# Single changes to a nanobody against a T9SS sorting domain protein

Target, a T9SS type A sorting domain-containing protein from a Saprospiraceae bacterium: MLTITSDVTTAEAYDSKLSVKELALVVRKEGSLVETGVFELYQNSPNPFAKETNISFRLPESGAAKLTIYDVTGKVLRVYDVQGAKGLNTIKILKSELNGNGVLYYQLDSQSHTATKQMLVID

Starting binder, a 125-residue nanobody (VHH): QVQLQESGGGLVQAGGSLRLSCAASGRTSSIYAMGWFRQAPGKEREFVATIRVRAGSTYYTDSVKGRFTISRDNAKNTVYLQMNSLKPDDTAVYYCAANTDLFISNYKEENFDYWGQGTQVTVSS

Predicted starting complex, target first:
Amino acid sequence: MLTITSDVTTAEAYDSKLSVKELALVVRKEGSLVETGVFELYQNSPNPFAKETNISFRLPESGAAKLTIYDVTGKVLRVYDVQGAKGLNTIKILKSELNGNGVLYYQLDSQSHTATKQMLVID
Amino acid sequence: QVQLQESGGGLVQAGGSLRLSCAASGRTSSIYAMGWFRQAPGKEREFVATIRVRAGSTYYTDSVKGRFTISRDNAKNTVYLQMNSLKPDDTAVYYCAANTDLFISNYKEENFDYWGQGTQVTVSS
């Protein structure tokens, strides 16, 4: 992993290891959350949650996506069919829509892309 | 751990149909996705279709969209590939594969942990 100092944060990518695009990605990742690709599933916020949370994700193209909530045993608790936009999308999830507490997994599928993250539901 | 058995391959004329089956046994509760890959003579194995066995999401490679349908029977732990409007270019050994890791980021062949032996599909002109 390339560590970027202040001497390199805005620097042109003359280093044979990284392009300017790759250096900007590393710097932005350290300073703030920035989309690093065209498909990405973000950590839900708030997490943990007691009543509701938001799940955000980026799609490379507009189209159908499916968000699946599993419990720790792999049982599907809920499926959300989403018509997503290219770029950033956000879905509000209510605890009342889920029949579970504790550790849950949420999985996004869109065309060839998939990602899974963990969330925590509390009382 | 997981065993996969394909069936339903054979010889068929162009424009015809076949249905492949893949029965999973063993620790099937650990399976999150099943799919089909194919390998034509002299070519690399390529992705065909996948299904999330409980969630039902499907994904297909472009060359088979609209012609092939993947489906599941979870009571039998079996996945099917219905292949319609077959073309000579669909001639290949078809492999069933299973994924047991919830945290994969794509459906490339390295993310499938278990594989069947393959079943030959031959499409004559």

The site lay mostly on target strands, at Lys66, Thr68, Tyr70, Tyr105, Gln107, Asp109, Thr114, Ala115 and Thr116, with Gly74, Val76, Gln111 and Ser112 in loops. The nanobody reached it with all three CDR loops. Residues are numbered sequentially along each chain, not by an antibody scheme.

All structures and binding outcomes here were computed by structure prediction, and none was measured. Each variant carried one change to the binder and was compared with the template, meaning the best design up to that point.

## CDR2 and CDR3 against the strands

Scored R52Y. Predicted verdict: a large loss. In CDR2, the binder's Arg52 had formed a salt bridge with target Asp109 and hydrogen bonds with target Gln107 and Thr114. The tyrosine variant could not be placed on the target with confidence. A neutral, rigid ring cannot pair charges with aspartate, and it probably fitted this polar cluster poorly.

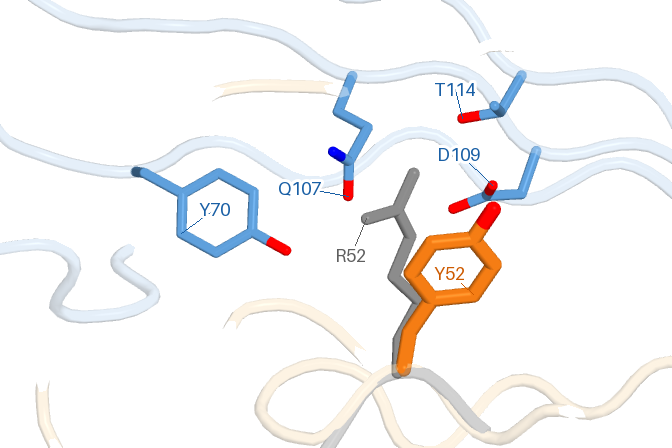
R52Y overlaid on the template's pose near target Tyr70, Gln107, Asp109 and Thr114, with the old side chain gray, the new one orange and target residues blue. Throughout, dashed lines are the polar contacts of just the one model drawn; the discussion ignores those that don't recur across predictions.

In silico, A55S should lower affinity for the target sharply. Ala55, also in CDR2, had rested against target Thr68, and with serine the model found no reliable binding arrangement. The added hydroxyl is small, but it may have been costly to bury where a plain methyl group had sufficed.

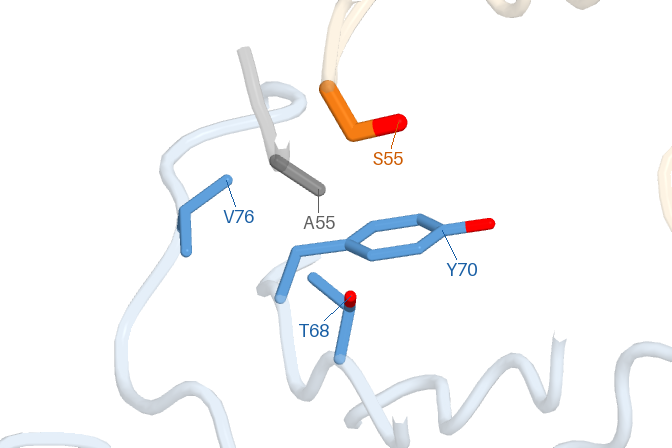
A55S with target Thr68, Tyr70 and Val76.

I104Y vs. the template, in predicted binding: a wide advantage to the template. The binder's Ile104, in CDR3, had lain against target Thr114. The variant's placement was uncertain, so no new contacts could be read. The longer aromatic side chain may have crowded the strand or displaced its own loop. The starting design remained the template.

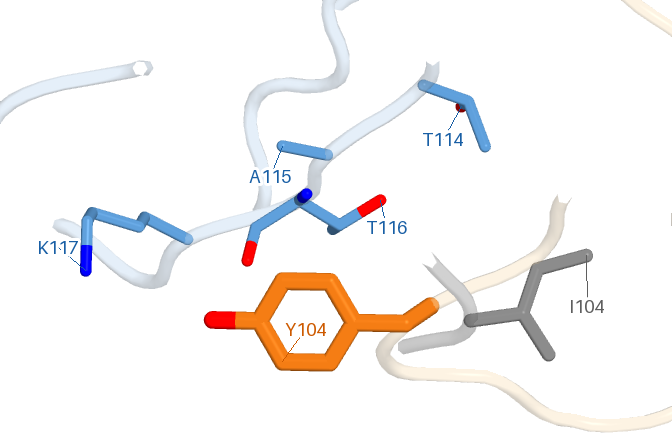
I104Y overlaid on the template's pose, beside target Thr114, Ala115, Thr116 and Lys117.

## Tyrosines near the Gln111–Ser112 loop

Scored Y59F. Predicted verdict: a loss. The binder's Tyr59, in CDR2, had leaned on target Gln111 and Ser112. Phenylalanine kept the ring and dropped the hydroxyl, yet gave no dependable model of the complex. Tyr59 had shown no hydrogen bond to the target, so the contacts did not explain this, although a polar tip may suit such a polar loop.

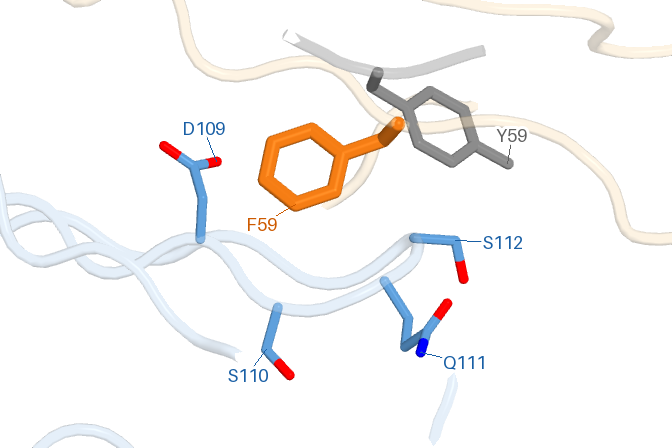
Y59F with target Asp109, Ser110, Gln111 and Ser112.

In silico, Y59K should weaken binding greatly. Lysine replaced the flat surface facing target Gln111 and Ser112 with a flexible, charged chain, and again the binder's position was unresolved. The drop was larger than with phenylalanine, suggesting that both the ring and its hydroxyl contributed.

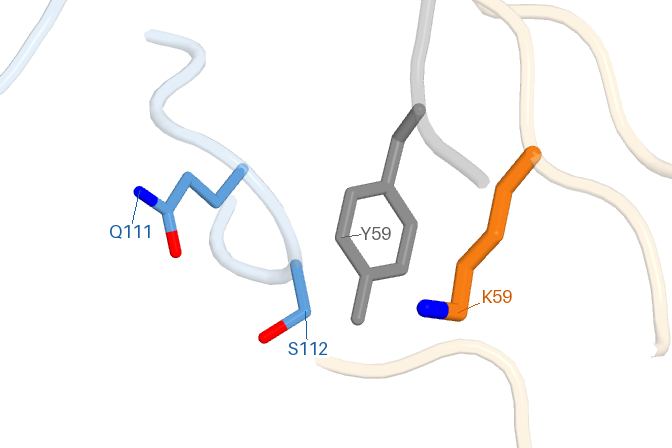
Y59K with target Gln111 and Ser112.

Y107Q vs. the template, in modelled binding: the template led by far. In CDR3, the binder's Tyr107 had hydrogen-bonded to target Asp109 while lying against target Ser112 and Thr114. The glutamine variant produced no trustworthy pose. Glutamine can donate a hydrogen bond too, but it probably lacked the reach and broad face to do both jobs.

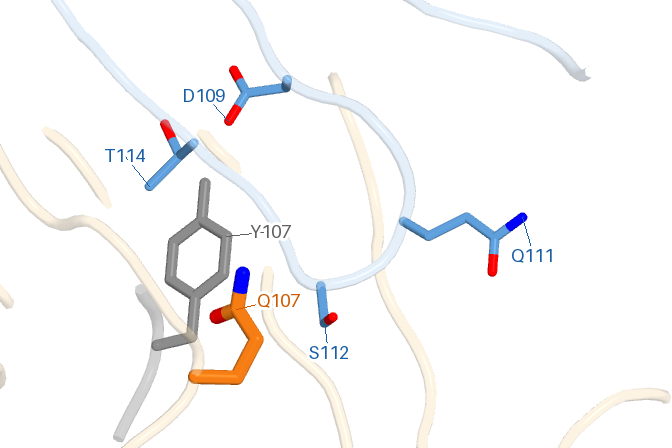
Y107Q overlaid on the template's pose, near target Asp109, Gln111, Ser112 and Thr114.

## The margin at Thr114 and the contact at Thr68

Scored S105T. Predicted verdict: a gain. The binder's Ser105, in CDR3, had only grazed target Thr114, and threonine did the same. The neighboring Ile104 even lost its packing against that residue, so the contacts offered no clear explanation. Threonine keeps the hydroxyl and adds a branch close to the backbone, which may have steadied the loop. S105T was carried into the template.

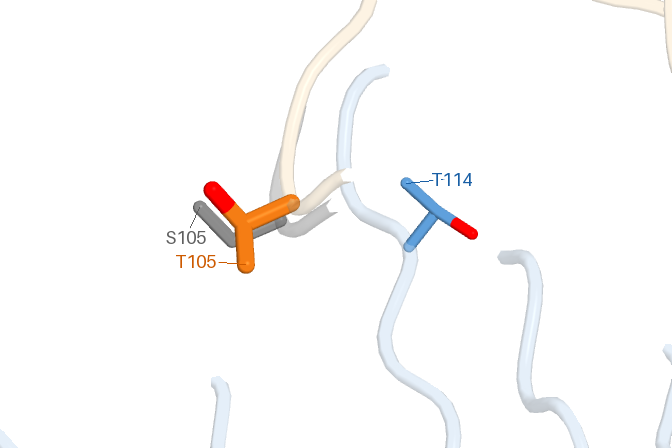
S105T beside target Thr114.

In silico, Y107H should reduce affinity substantially. Histidine offered an aromatic ring in place of the binder's Tyr107, but the model could not settle on a complex. The shorter side chain probably could not stand in for the hydroxyl that had reached target Asp109. Together with Y107Q, this suggested that hydrogen-bonding ability was insufficient without tyrosine's length and shape.

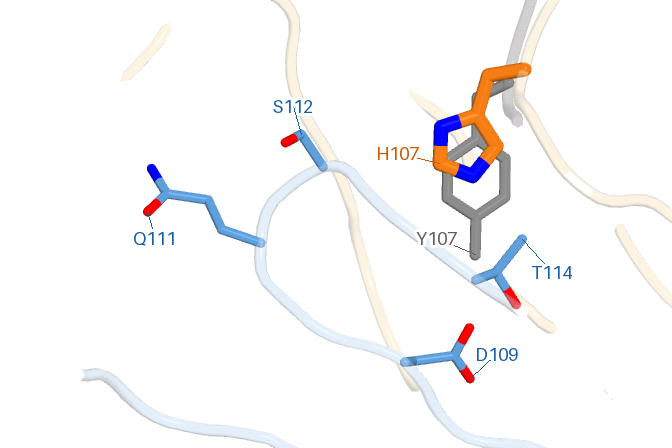
Y107H with target Asp109, Gln111, Ser112 and Thr114.

A55P vs. the template, in predicted binding: strongly in the template's favor. In this template, the binder's Ala55 made a backbone hydrogen bond to target Lys66 as well as touching target Thr68. The proline variant had no well-defined placement. Proline restricts the backbone and removes its amide hydrogen, either of which could have disturbed CDR2. With serine also disfavored, the position appeared to have little tolerance for anything beyond a methyl group.

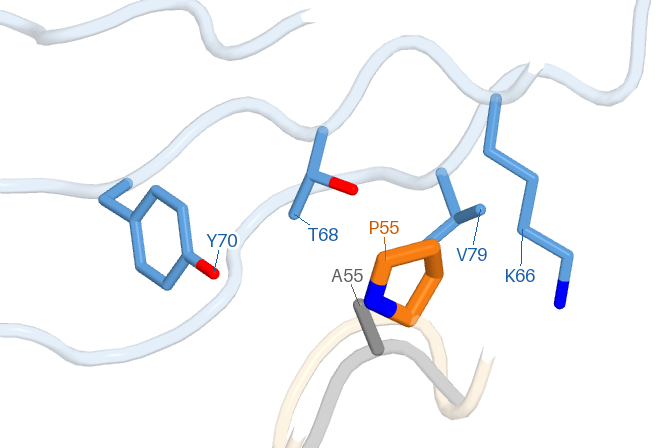
A55P overlaid on the template's pose, near target Lys66, Thr68, Tyr70 and Val79.

Scored N106S. Predicted verdict: a heavy loss. Both asparagine and serine at this CDR3 position made only marginal contact with target Thr114. Elsewhere, the backbone hydrogen bond from binder Ala55 to target Lys66 disappeared. That hardly accounted for so large a drop, and Asn106 may instead have helped to hold the loop in shape. The template still differed from the start only by S105T.

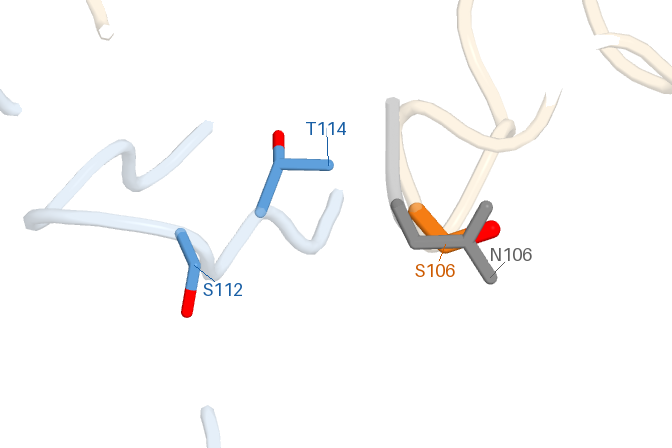
N106S with target Ser112 and Thr114.

## The Tyr105 patch and the polar cluster beside it

In silico, L102I should raise affinity for the target. The binder's Leu102, in CDR3, had nestled against target Tyr70, Tyr105 and Thr116, with backbone hydrogen bonds to target Gln107 and Thr116. Isoleucine kept the packing and the bond to Thr116 but lost the bond to Gln107, so added contacts were not the cause. Its branching may have fitted the aromatic patch better or favored an extended backbone. The template now carried S105T+L102I.

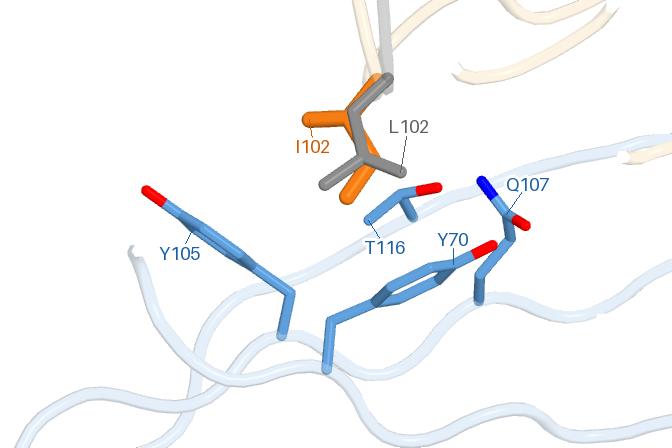
L102I among target Tyr70, Tyr105, Gln107 and Thr116.

F103Y vs. the template, in computed binding: a large advantage to the template. The binder's Phe103, next along CDR3, had covered target Tyr105 and Thr116. With tyrosine, no convincing pose emerged. The only difference was a hydroxyl at the ring's tip, which may have lacked either room or a hydrogen-bonding partner.

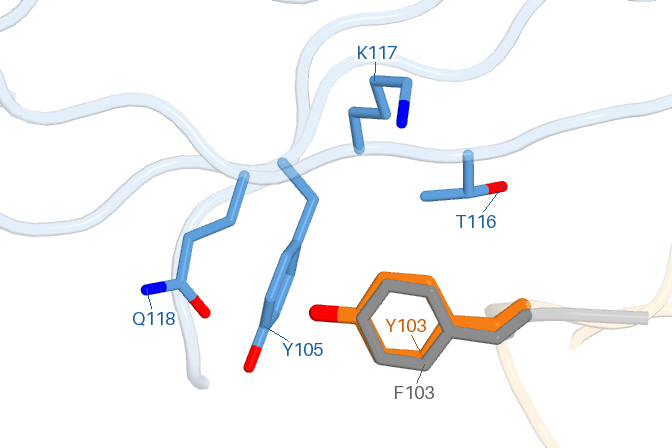
F103Y overlaid on the template's pose, near target Tyr105, Thr116, Lys117 and Gln118.

Scored T105D. Predicted verdict: a steep loss. The binder's Thr105 had just brushed target Thr114, yet aspartate left the whole complex uncertain. Losing so faint a contact was an unlikely cause. More plausibly, the negative charge or the different side-chain shape unsettled CDR3.

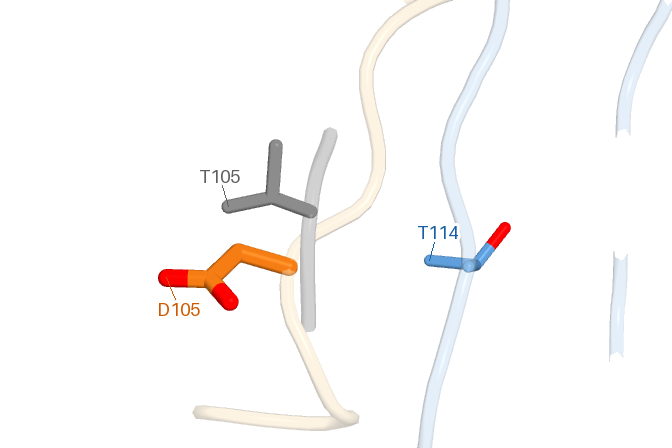
T105D overlaid on the template's pose, beside target Thr114.

In silico, R52K should strengthen binding to the target. Lysine preserved what the binder's Arg52 had provided: the salt bridge to target Asp109, hydrogen bonds to target Gln107 and Thr114, and packing against Gln107. It also sat against Asp109, a contact that arginine had made at the start but lacked in this template. Set beside R52Y, this suggested that the cluster suited a positive charge on a flexible chain, with the compact amine perhaps fitting more neatly. R52K joined the template.

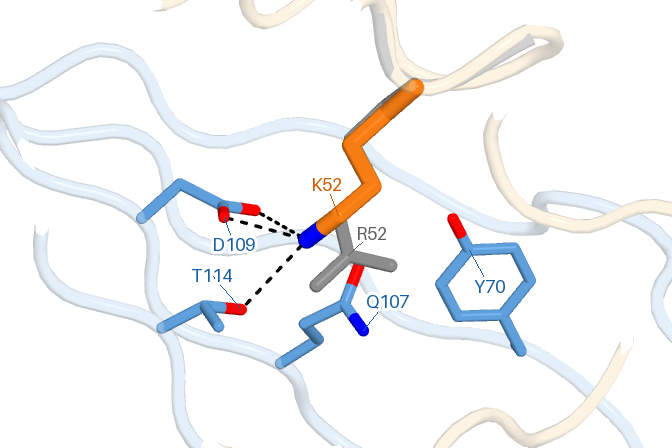
R52K with target Tyr70, Gln107, Asp109 and Thr114.

T105V vs. the template, in predicted binding: the template was far ahead. Valine has nearly the shape of the binder's Thr105, with a methyl in place of the hydroxyl, and it made the same glancing contact with target Thr114. The contacts therefore left the drop unexplained. Serine and threonine had both supported the interface while aspartate and valine fared badly, which pointed to a role for the hydroxyl, with branching helpful only alongside it.

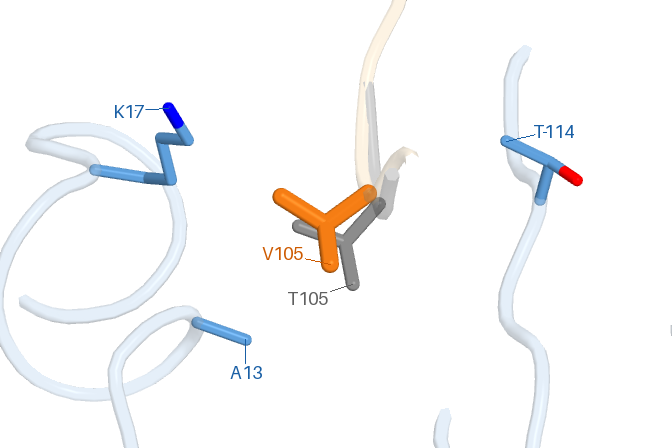
T105V with the template overlaid on the variant's pose, showing target Ala13, Lys17 and Thr114.

Scored F103L. Predicted verdict: a major loss. Leucine kept this CDR3 position hydrophobic but removed the ring that had lain against target Tyr105 and Thr116, and the binder could no longer be positioned reliably. Taken with F103Y, this suggested a need for a broad aromatic face with a nonpolar tip. The template was left unchanged.

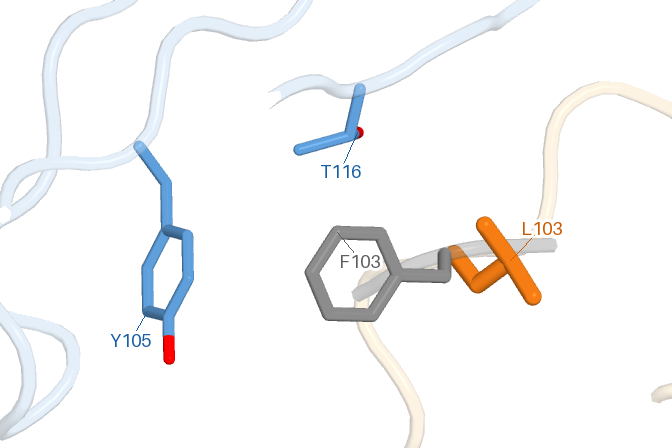
F103L overlaid on the template's pose, beside target Tyr105 and Thr116.

## The resulting complex

The best design overall carried R52K+L102I+S105T. It was predicted to bind far better than the starting nanobody, and its interface was modelled with confidence. In this model, the backbone of binder Ile102 bonded to both target Gln107 and Thr116.

Final sequence: QVQLQESGGGLVQAGGSLRLSCAASGRTSSIYAMGWFRQAPGKEREFVATIKVRAGSTYYTDSVKGRFTISRDNAKNTVYLQMNSLKPDDTAVYYCAANTDIFITNYKEENFDYWGQGTQVTVSS

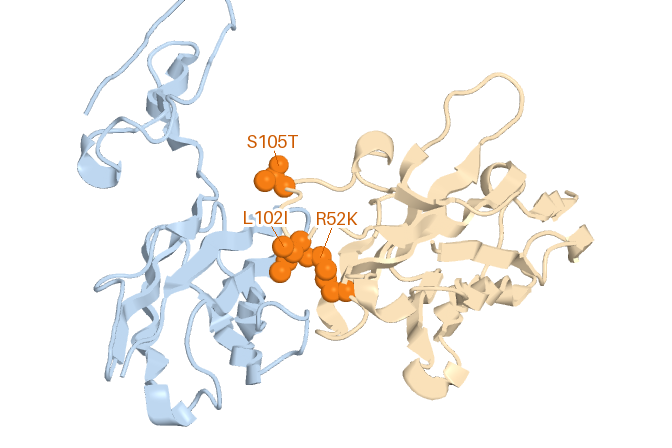
The whole final complex, with the target pale blue, the binder pale orange and the side chains that differ from the start as orange spheres.

## What this target wants from a binder

The predictions favor a flexible positive side chain at binder position 52, lysine over arginine, to engage target Asp109, Gln107 and Thr114. They favor tyrosine at binder position 107 as a further partner for Asp109. On the patch formed by target Tyr70, Tyr105 and Thr116, they favor nonpolar residues of particular shapes: isoleucine at 102 and phenylalanine at 103.

Around these, the models prefer the binder's small Ala55 against target Thr68 and its Tyr59 against target Gln111 and Ser112. Binder Tyr32, Arg54 and Ser57 also touched the target but were never varied. In CDR3, the predictions favor Thr105 and Asn106, and Ile104 over tyrosine, although these positions ended with little direct contact and may act through loop shape.

The predictions argue against trading the charge at 52 for a ring, placing serine or proline at 55, replacing the tyrosines at 59 and 107, altering the ring at 103, or removing the hydroxyl at 105. Every favored change was conservative, but so were several of the most damaging, so chemical similarity alone was a poor guide at this site.